# Nanobody substitutions against a Ryr domain protein

The target is a ryanodine receptor Ryr domain-containing protein from Phycisphaerales.

Target sequence: MSRPRDVLPPDRLADAAEAALQAAVEFADHNNGAWVYPAALMGTPDQPDCLAPYTKWEIEQACEFLVRLGYIEKRAA

Starting nanobody, numbered sequentially along the chain: QVQLQESGGGLVQAGGSLRLSCAVSGSSLKPVMVDWYRQAPGKQRELVASLALSRFTRYADSVKGRFTITRDNAKNTVYLQMNSLKPEDTAVYYCHATFLSDDEDPTIVDYWGQGTQVTVSS

Structure prediction before any mutation:
């Protein structure tokens, strides 16, 4: 049902946000500190394994949450 | 209602150590971020340390290497270990916790503690 999938439970959202931040840190470690918006990695050759349990939509929600927290900035892909 | 109770403040000699505690009560949800802020008289409130999610920490440059933020999930408590204290660390320290609501569109809700005084004598 689309409505149940339109809402991430808080625990799931927090877990996805952790994976998104880990992905950004791993990207920066391999790219001279370069920042990446984690959702931009989904479905690419560079996608870190920590993102594998999540759909792109879930990581997009996690990234929007991290933007609201002030932990990351939203960037156009 | 969510309540944050700070403790562990007090008077300490320069070079000494204190451990602040922030006990979180009144919600079955875990906070997604817990921060420590401080405010000295006549100054703006400043972020000291932040613990996001399970392990992502950030520190003000003025406290890096001296302060450590940690969490004890079993006690629903966040700690700020303050070592090598300086008179410049004298301030009221506030715990700040951020939660996700579990509504249709998760919203950010935040709470502040009452503060605990830290005074570092020279």

Every structure and binding effect described here comes from computation rather than experiment.

## A52S

The binder's A52, in CDR2, rests against target Y71. What does adding a hydroxyl do?

Prediction: The design scores far below the starting nanobody, which remains the baseline. It cannot be placed reliably on the target. One possible reason is that serine brings a polar group into nonpolar surroundings.

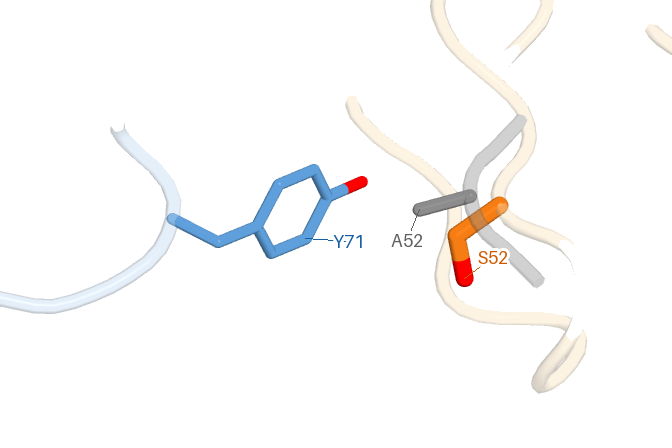
A52S overlaid on the baseline pose near target Y71, with the old side chain gray, the new one orange and the target blue. These views use one predicted model apiece and draw its polar contacts as dashes; the discussion ignores those that don't recur across predictions.

## S54K + E104P + D105E + P106Q

In CDR2, binder S54 hydrogen-bonds to target E18. In CDR3, E104 grazes target V7, D105 has no lasting contact, and P106 makes a backbone hydrogen bond to target R68. How do these substitutions fare together?

Prediction: The design scores above the baseline and replaces it. K54 keeps a backbone bond to E18 and forms a salt bridge with target D15. Q106 keeps the R68 bond and adds one to the backbone of target L8, while P104 and E105 stay clear. Lysine plausibly suits the acidic patch, but no single substitution can take the credit.

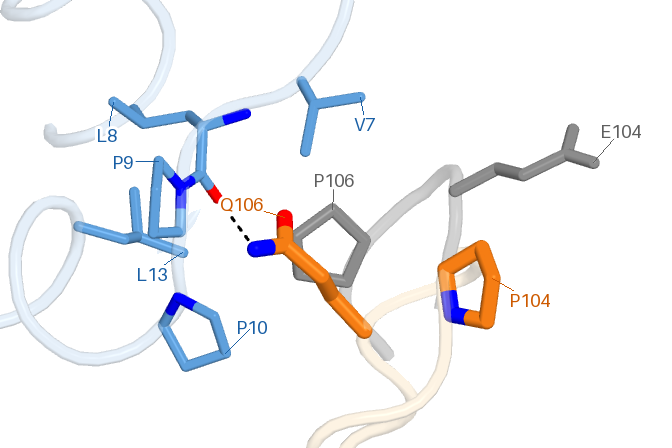
P106Q and E104P beside target V7, L8, P9, P10 and L13.

## A52F

Binder A52 still offers target Y71 only a methyl group. What happens with an aromatic ring there?

Prediction: Scoring above the baseline, this design takes its place. F52 reaches target L21, L66 and L69 as well as Y71, although binder F56 loses its hold on Y71. The ring probably fills a hydrophobic pocket that alanine leaves mostly empty.

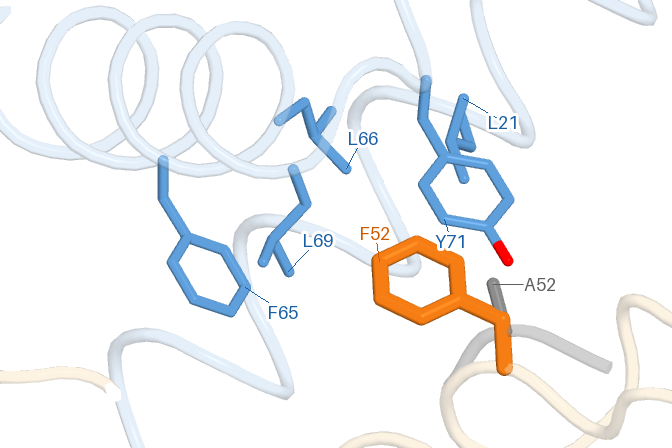
A52F with target L21, F65, L66, L69 and Y71.

## K54N

Binder K54 pairs with target D15 and holds target E18 through packing and a backbone hydrogen bond. Can a shorter, neutral amide do that job?

Prediction: The design scores far below the baseline and is dropped. N54 keeps no lasting contact, not even the backbone bond. Losing the charge likely matters, but neutral serine bonded to E18 from here, so asparagine may also fit the loop poorly.

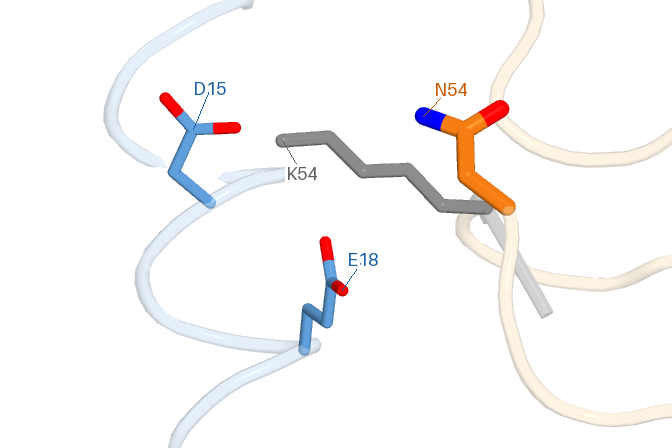
K54N near target D15 and E18.

## V32P

The binder's V32, in CDR1, lies against target F65. What follows if it becomes proline?

Prediction: This design is set aside, scoring far below the baseline. P32 touches F65 and target L69, but binder L100 loses target P10 and L13, and binder D102 also loses P10. Proline restricts the backbone, and the strain may spread to the neighbouring CDR3.

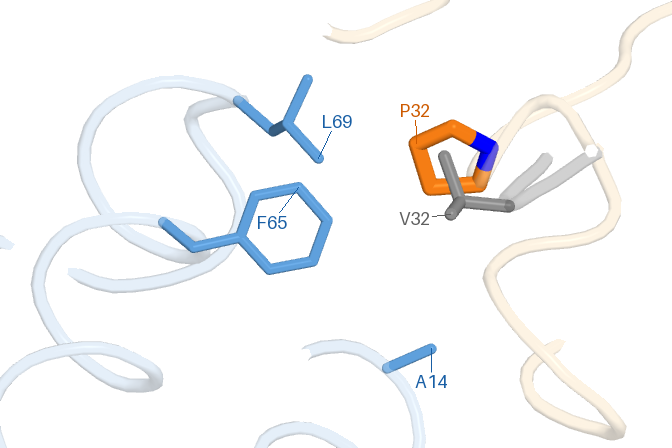
V32P with target A14, F65 and L69.

## I108L

Binder I108, in CDR3, leans on target F65 and L69. Does it matter where the side chain branches?

Prediction: It does, as the design scores above the baseline and succeeds it. Yet L108 only brushes those residues, and binder Q106 loses its bond to target L8. The contacts do not explain the gain.

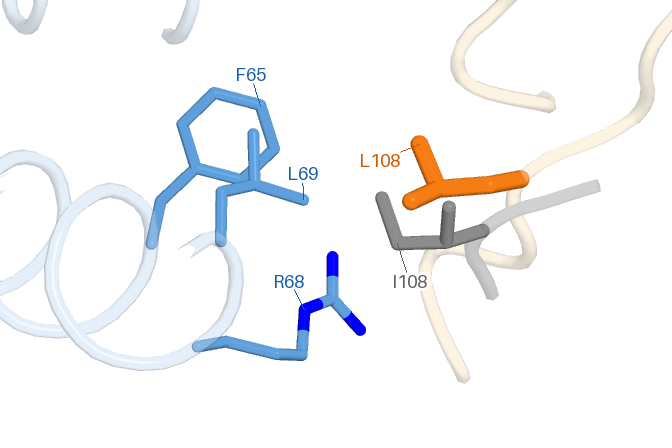
I108L beside target F65, R68 and L69.

## D102E

Binder D102, in CDR3, sits against target P10. What does a longer acid change?

Prediction: The design scores about level with the baseline, so D102 stays. E102 meets the same proline and gains no salt bridge, which suggests that the extra reach has little use here.

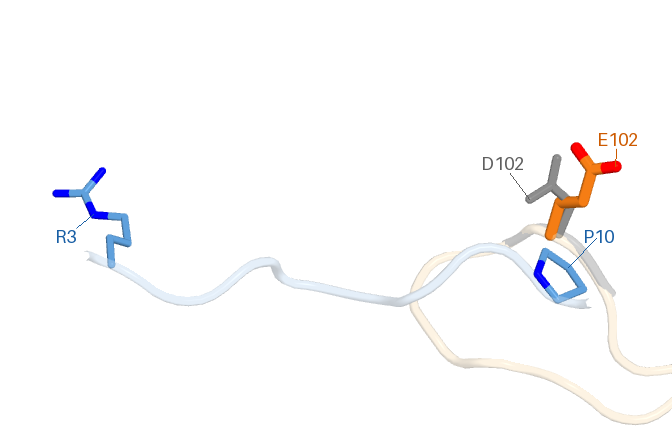
D102E near target R3 and P10.

## L29R + F52R + K54L

Binder L29, in CDR1, touches target P10, F52 occupies the pocket between target L21, L66, L69 and Y71, and K54 engages target D15 and E18. What if charged and nonpolar side chains trade roles?

Prediction: The design scores far below the baseline and is discarded, with no dependable pose to inspect. Arginine among leucines and leucine beside acids both look like mismatches, though their effects cannot be separated from each other or from L29R.

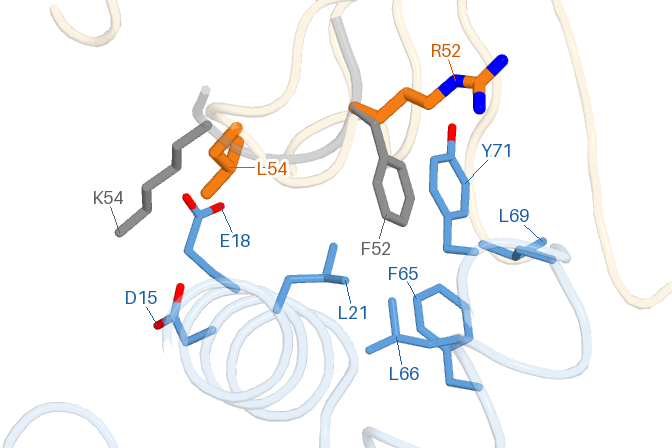
F52R and K54L overlaid on the baseline pose, with target D15, E18, L21, F65, L66, L69 and Y71.

## F52I + S101D

Binder F52 spans target L21, L66, L69 and Y71, while S101 in CDR3 just grazes target P10. How do a branched hydrophobe and an added acid compare?

Prediction: They score below the baseline, which stands. I52 keeps L69 and Y71 but misses L21 and L66, and D101 still only grazes P10. Isoleucine probably underfills the pocket, although the new charge could contribute.

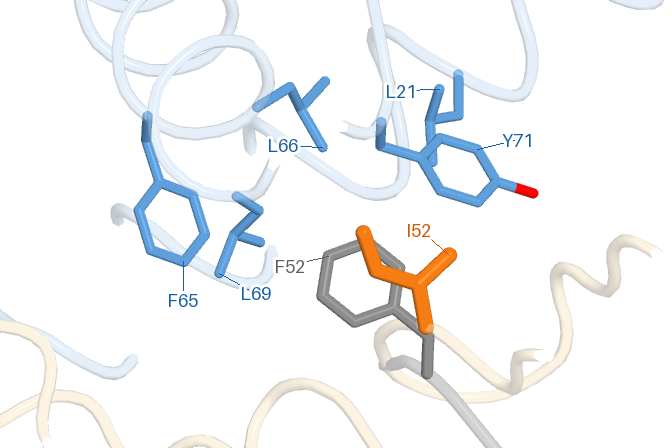
F52I with target L21, F65, L66, L69 and Y71.

## M33L + S101A

Binder M33, in CDR1, lies against target Y71, and S101 skims target P10. What comes of leucine and alanine at these spots?

Prediction: The pair scores above the baseline and is carried forward. Both new residues touch those same partners only lightly, while binder F56 gains contact with target Q22. A subtle adjustment of the loops is possible, but the contacts give no clear reason.

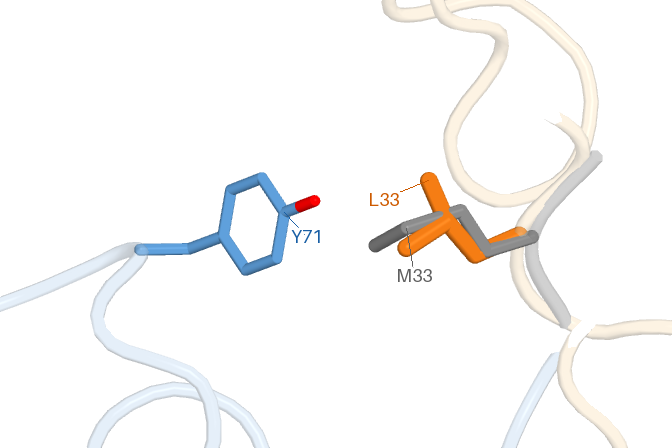
M33L next to target Y71.

## R55K

Binder R55, in CDR2, lies along target E18 and forms a salt bridge with it. Is lysine any different?

Prediction: Hardly, since the design scores about the same as the baseline, which keeps R55. K55 still touches E18 but trades the salt bridge for a hydrogen bond to target Q22. That bridge therefore seems replaceable.

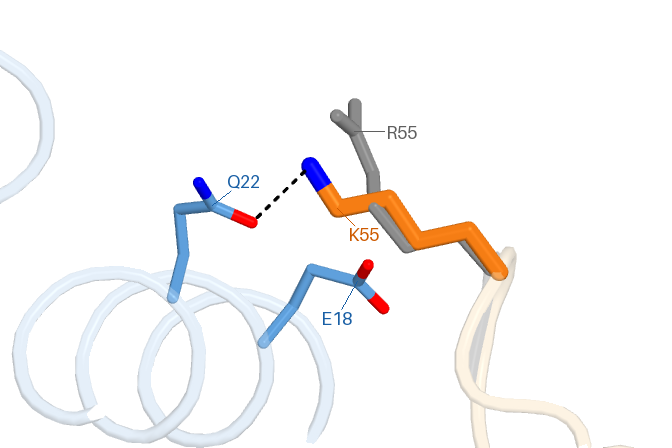
R55K with target E18 and Q22.

## F52Y + D102E + E105Q + L108G

Binder F52 sits in the pocket by target L21, L66, L69 and Y71. In CDR3, D102 touches target P10, E105 skims target R68, and L108 meets target L69. What is the effect of changing them all?

Prediction: The baseline stays, because the design scores far below it and settles into no reliable pose. D102E made little difference alone, so suspicion falls on the others. Tyrosine may bury a hydroxyl in the pocket, and glycine removes a hydrophobic side chain while possibly loosening CDR3.

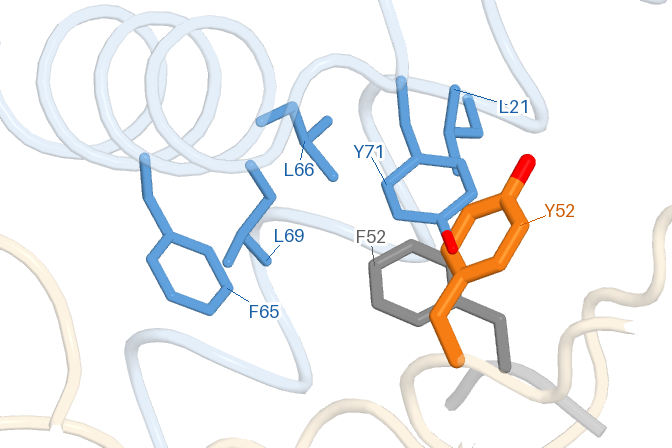
F52Y with target L21, F65, L66, L69 and Y71.

## P31L + R55S + V109L

Binder P31 in CDR1 and V109 in CDR3 have no lasting target contact, whereas R55 forms its salt bridge with target E18. Where does this combination land?

Prediction: It scores above the baseline and becomes the new one. S55 hydrogen-bonds to E18 through both side chain and backbone, and neither leucine engages the target. Binder K30 now lies against target P10 and D11, forming a salt bridge with D11. Removing the proline may let CDR1 bring K30 into place, though that substitution is not tested alone.

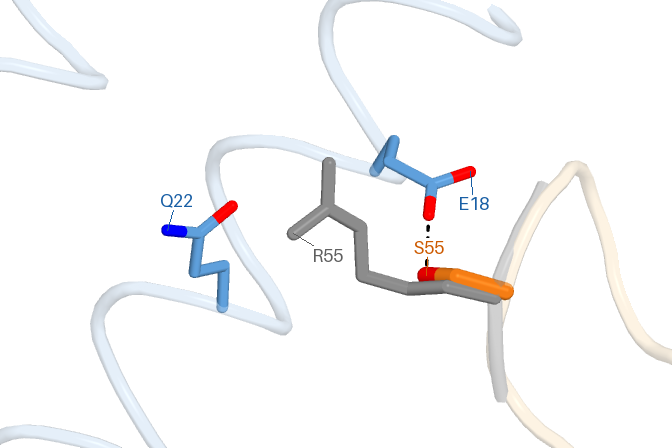
R55S with target E18 and Q22.

## F52D

Binder F52 remains in contact with target L21, L66, L69 and Y71. What about an acid, which could accept a hydrogen bond from that tyrosine?

Prediction: The design scores far below the baseline and is not kept. D52 does bond to Y71, but loses the leucines. Nearby, binder L53 loses target A14, and S55 loses its backbone bond to target E18. A hydrogen bond apparently cannot repay emptying a hydrophobic pocket and putting a charge in it.

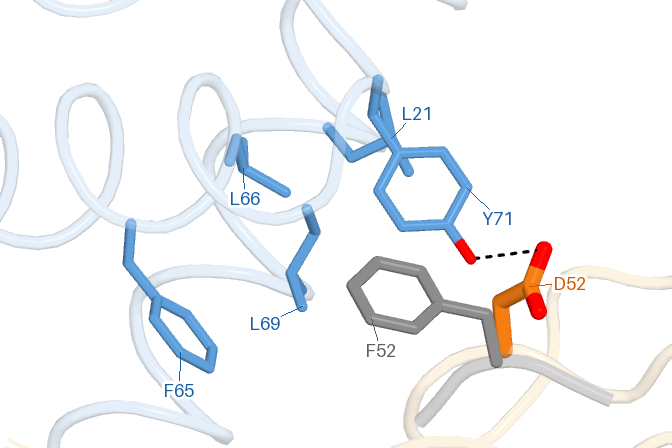
F52D with target L21, F65, L66, L69 and Y71.

## L53V + L100F

Binder L53, in CDR2, covers target A14, A17 and E18, and L100, in CDR3, nestles against target P10, L13 and F65. What happens when one shrinks and the other grows?

Prediction: Together they score far below the baseline, and both leucines stay. V53 no longer reaches A17. F100 keeps the same partners, but binder K30 and D102 lose P10, and binder F56 loses E18. Valine may be too short, the ring too bulky, or both.

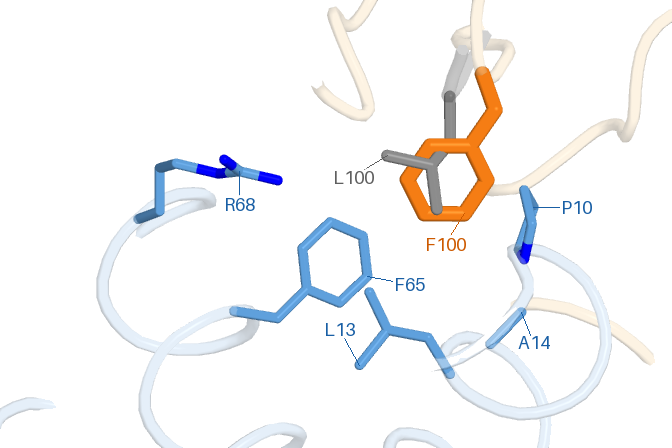
L100F with target P10, L13, A14, F65 and R68.

## K30Y + S55G + E105P + L108Y

Binder K30 touches target P10 and A14 and pairs with target D11, while S55 hydrogen-bonds to target E18. E105 skims target R68, and L108 rests on target R68 and L69. How does this set compare?

Prediction: The design scores far below the baseline, which is retained. Y30 keeps the packing without the salt bridge, and G55 keeps only the backbone bond. P105 meets target V7, and Y108 adds target F65 and a bond to the backbone of R68. However, binder F52 loses L69, and L53 loses target A14 and A17. The new contacts seem not to offset the lost polar bonds and a displaced CDR2.

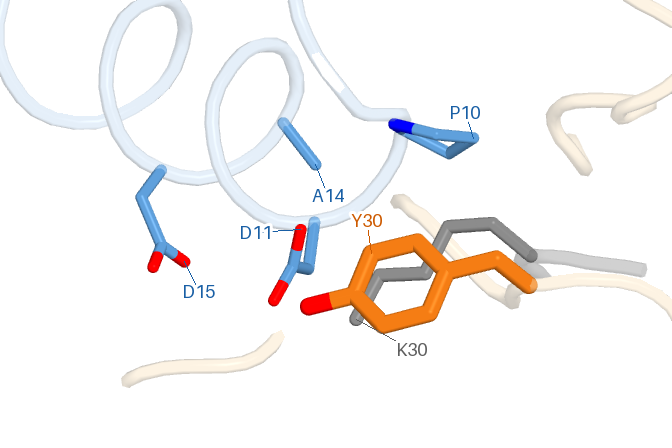
K30Y with target P10, D11, A14 and D15.

## What this target wants from a binder

The best design carries P31L + M33L + A52F + S54K + R55S + S101A + E104P + D105E + P106Q + I108L + V109L. It scores far above the starting nanobody, and its interface is predicted with confidence.

Final sequence: QVQLQESGGGLVQAGGSLRLSCAVSGSSLKLVLVDWYRQAPGKQRELVASLFLKSFTRYADSVKGRFTITRDNAKNTVYLQMNSLKPEDTAVYYCHATFLADDPEQTLLDYWGQGTQVTVSS

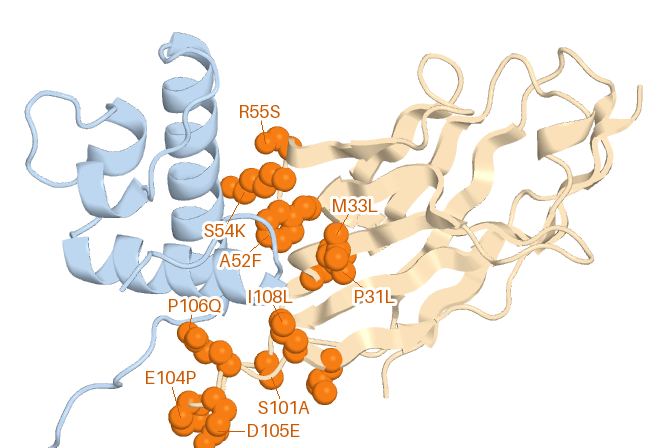
The final complex, with the target pale blue, the binder pale orange and the side chains that differ from the start as orange spheres.

The predictions favor a hydrophobic core, with phenylalanine at binder position 52 between target L21, L66, L69 and Y71. Around it, binder L53 covers target A14 and A17, F56 covers L21, V32 meets F65, L100 fits against P10, L13 and F65, and L108 rests on R68 and L69.

Along the target's acidic face, they favor lysines at binder positions 30 and 54, pairing with D11 and D15. Position 55 needs no charge, as serine can hydrogen-bond to target E18. At the edge, binder Q106 makes a backbone bond to target R68, and either acid serves at 102 against target P10.

The clearest things to avoid are serine or aspartate at binder position 52, asparagine at 54 and proline at 32. Resizing the leucines at 53 and 100 is also disfavored, at least in combination, and extra contacts are no guarantee of stronger predicted binding.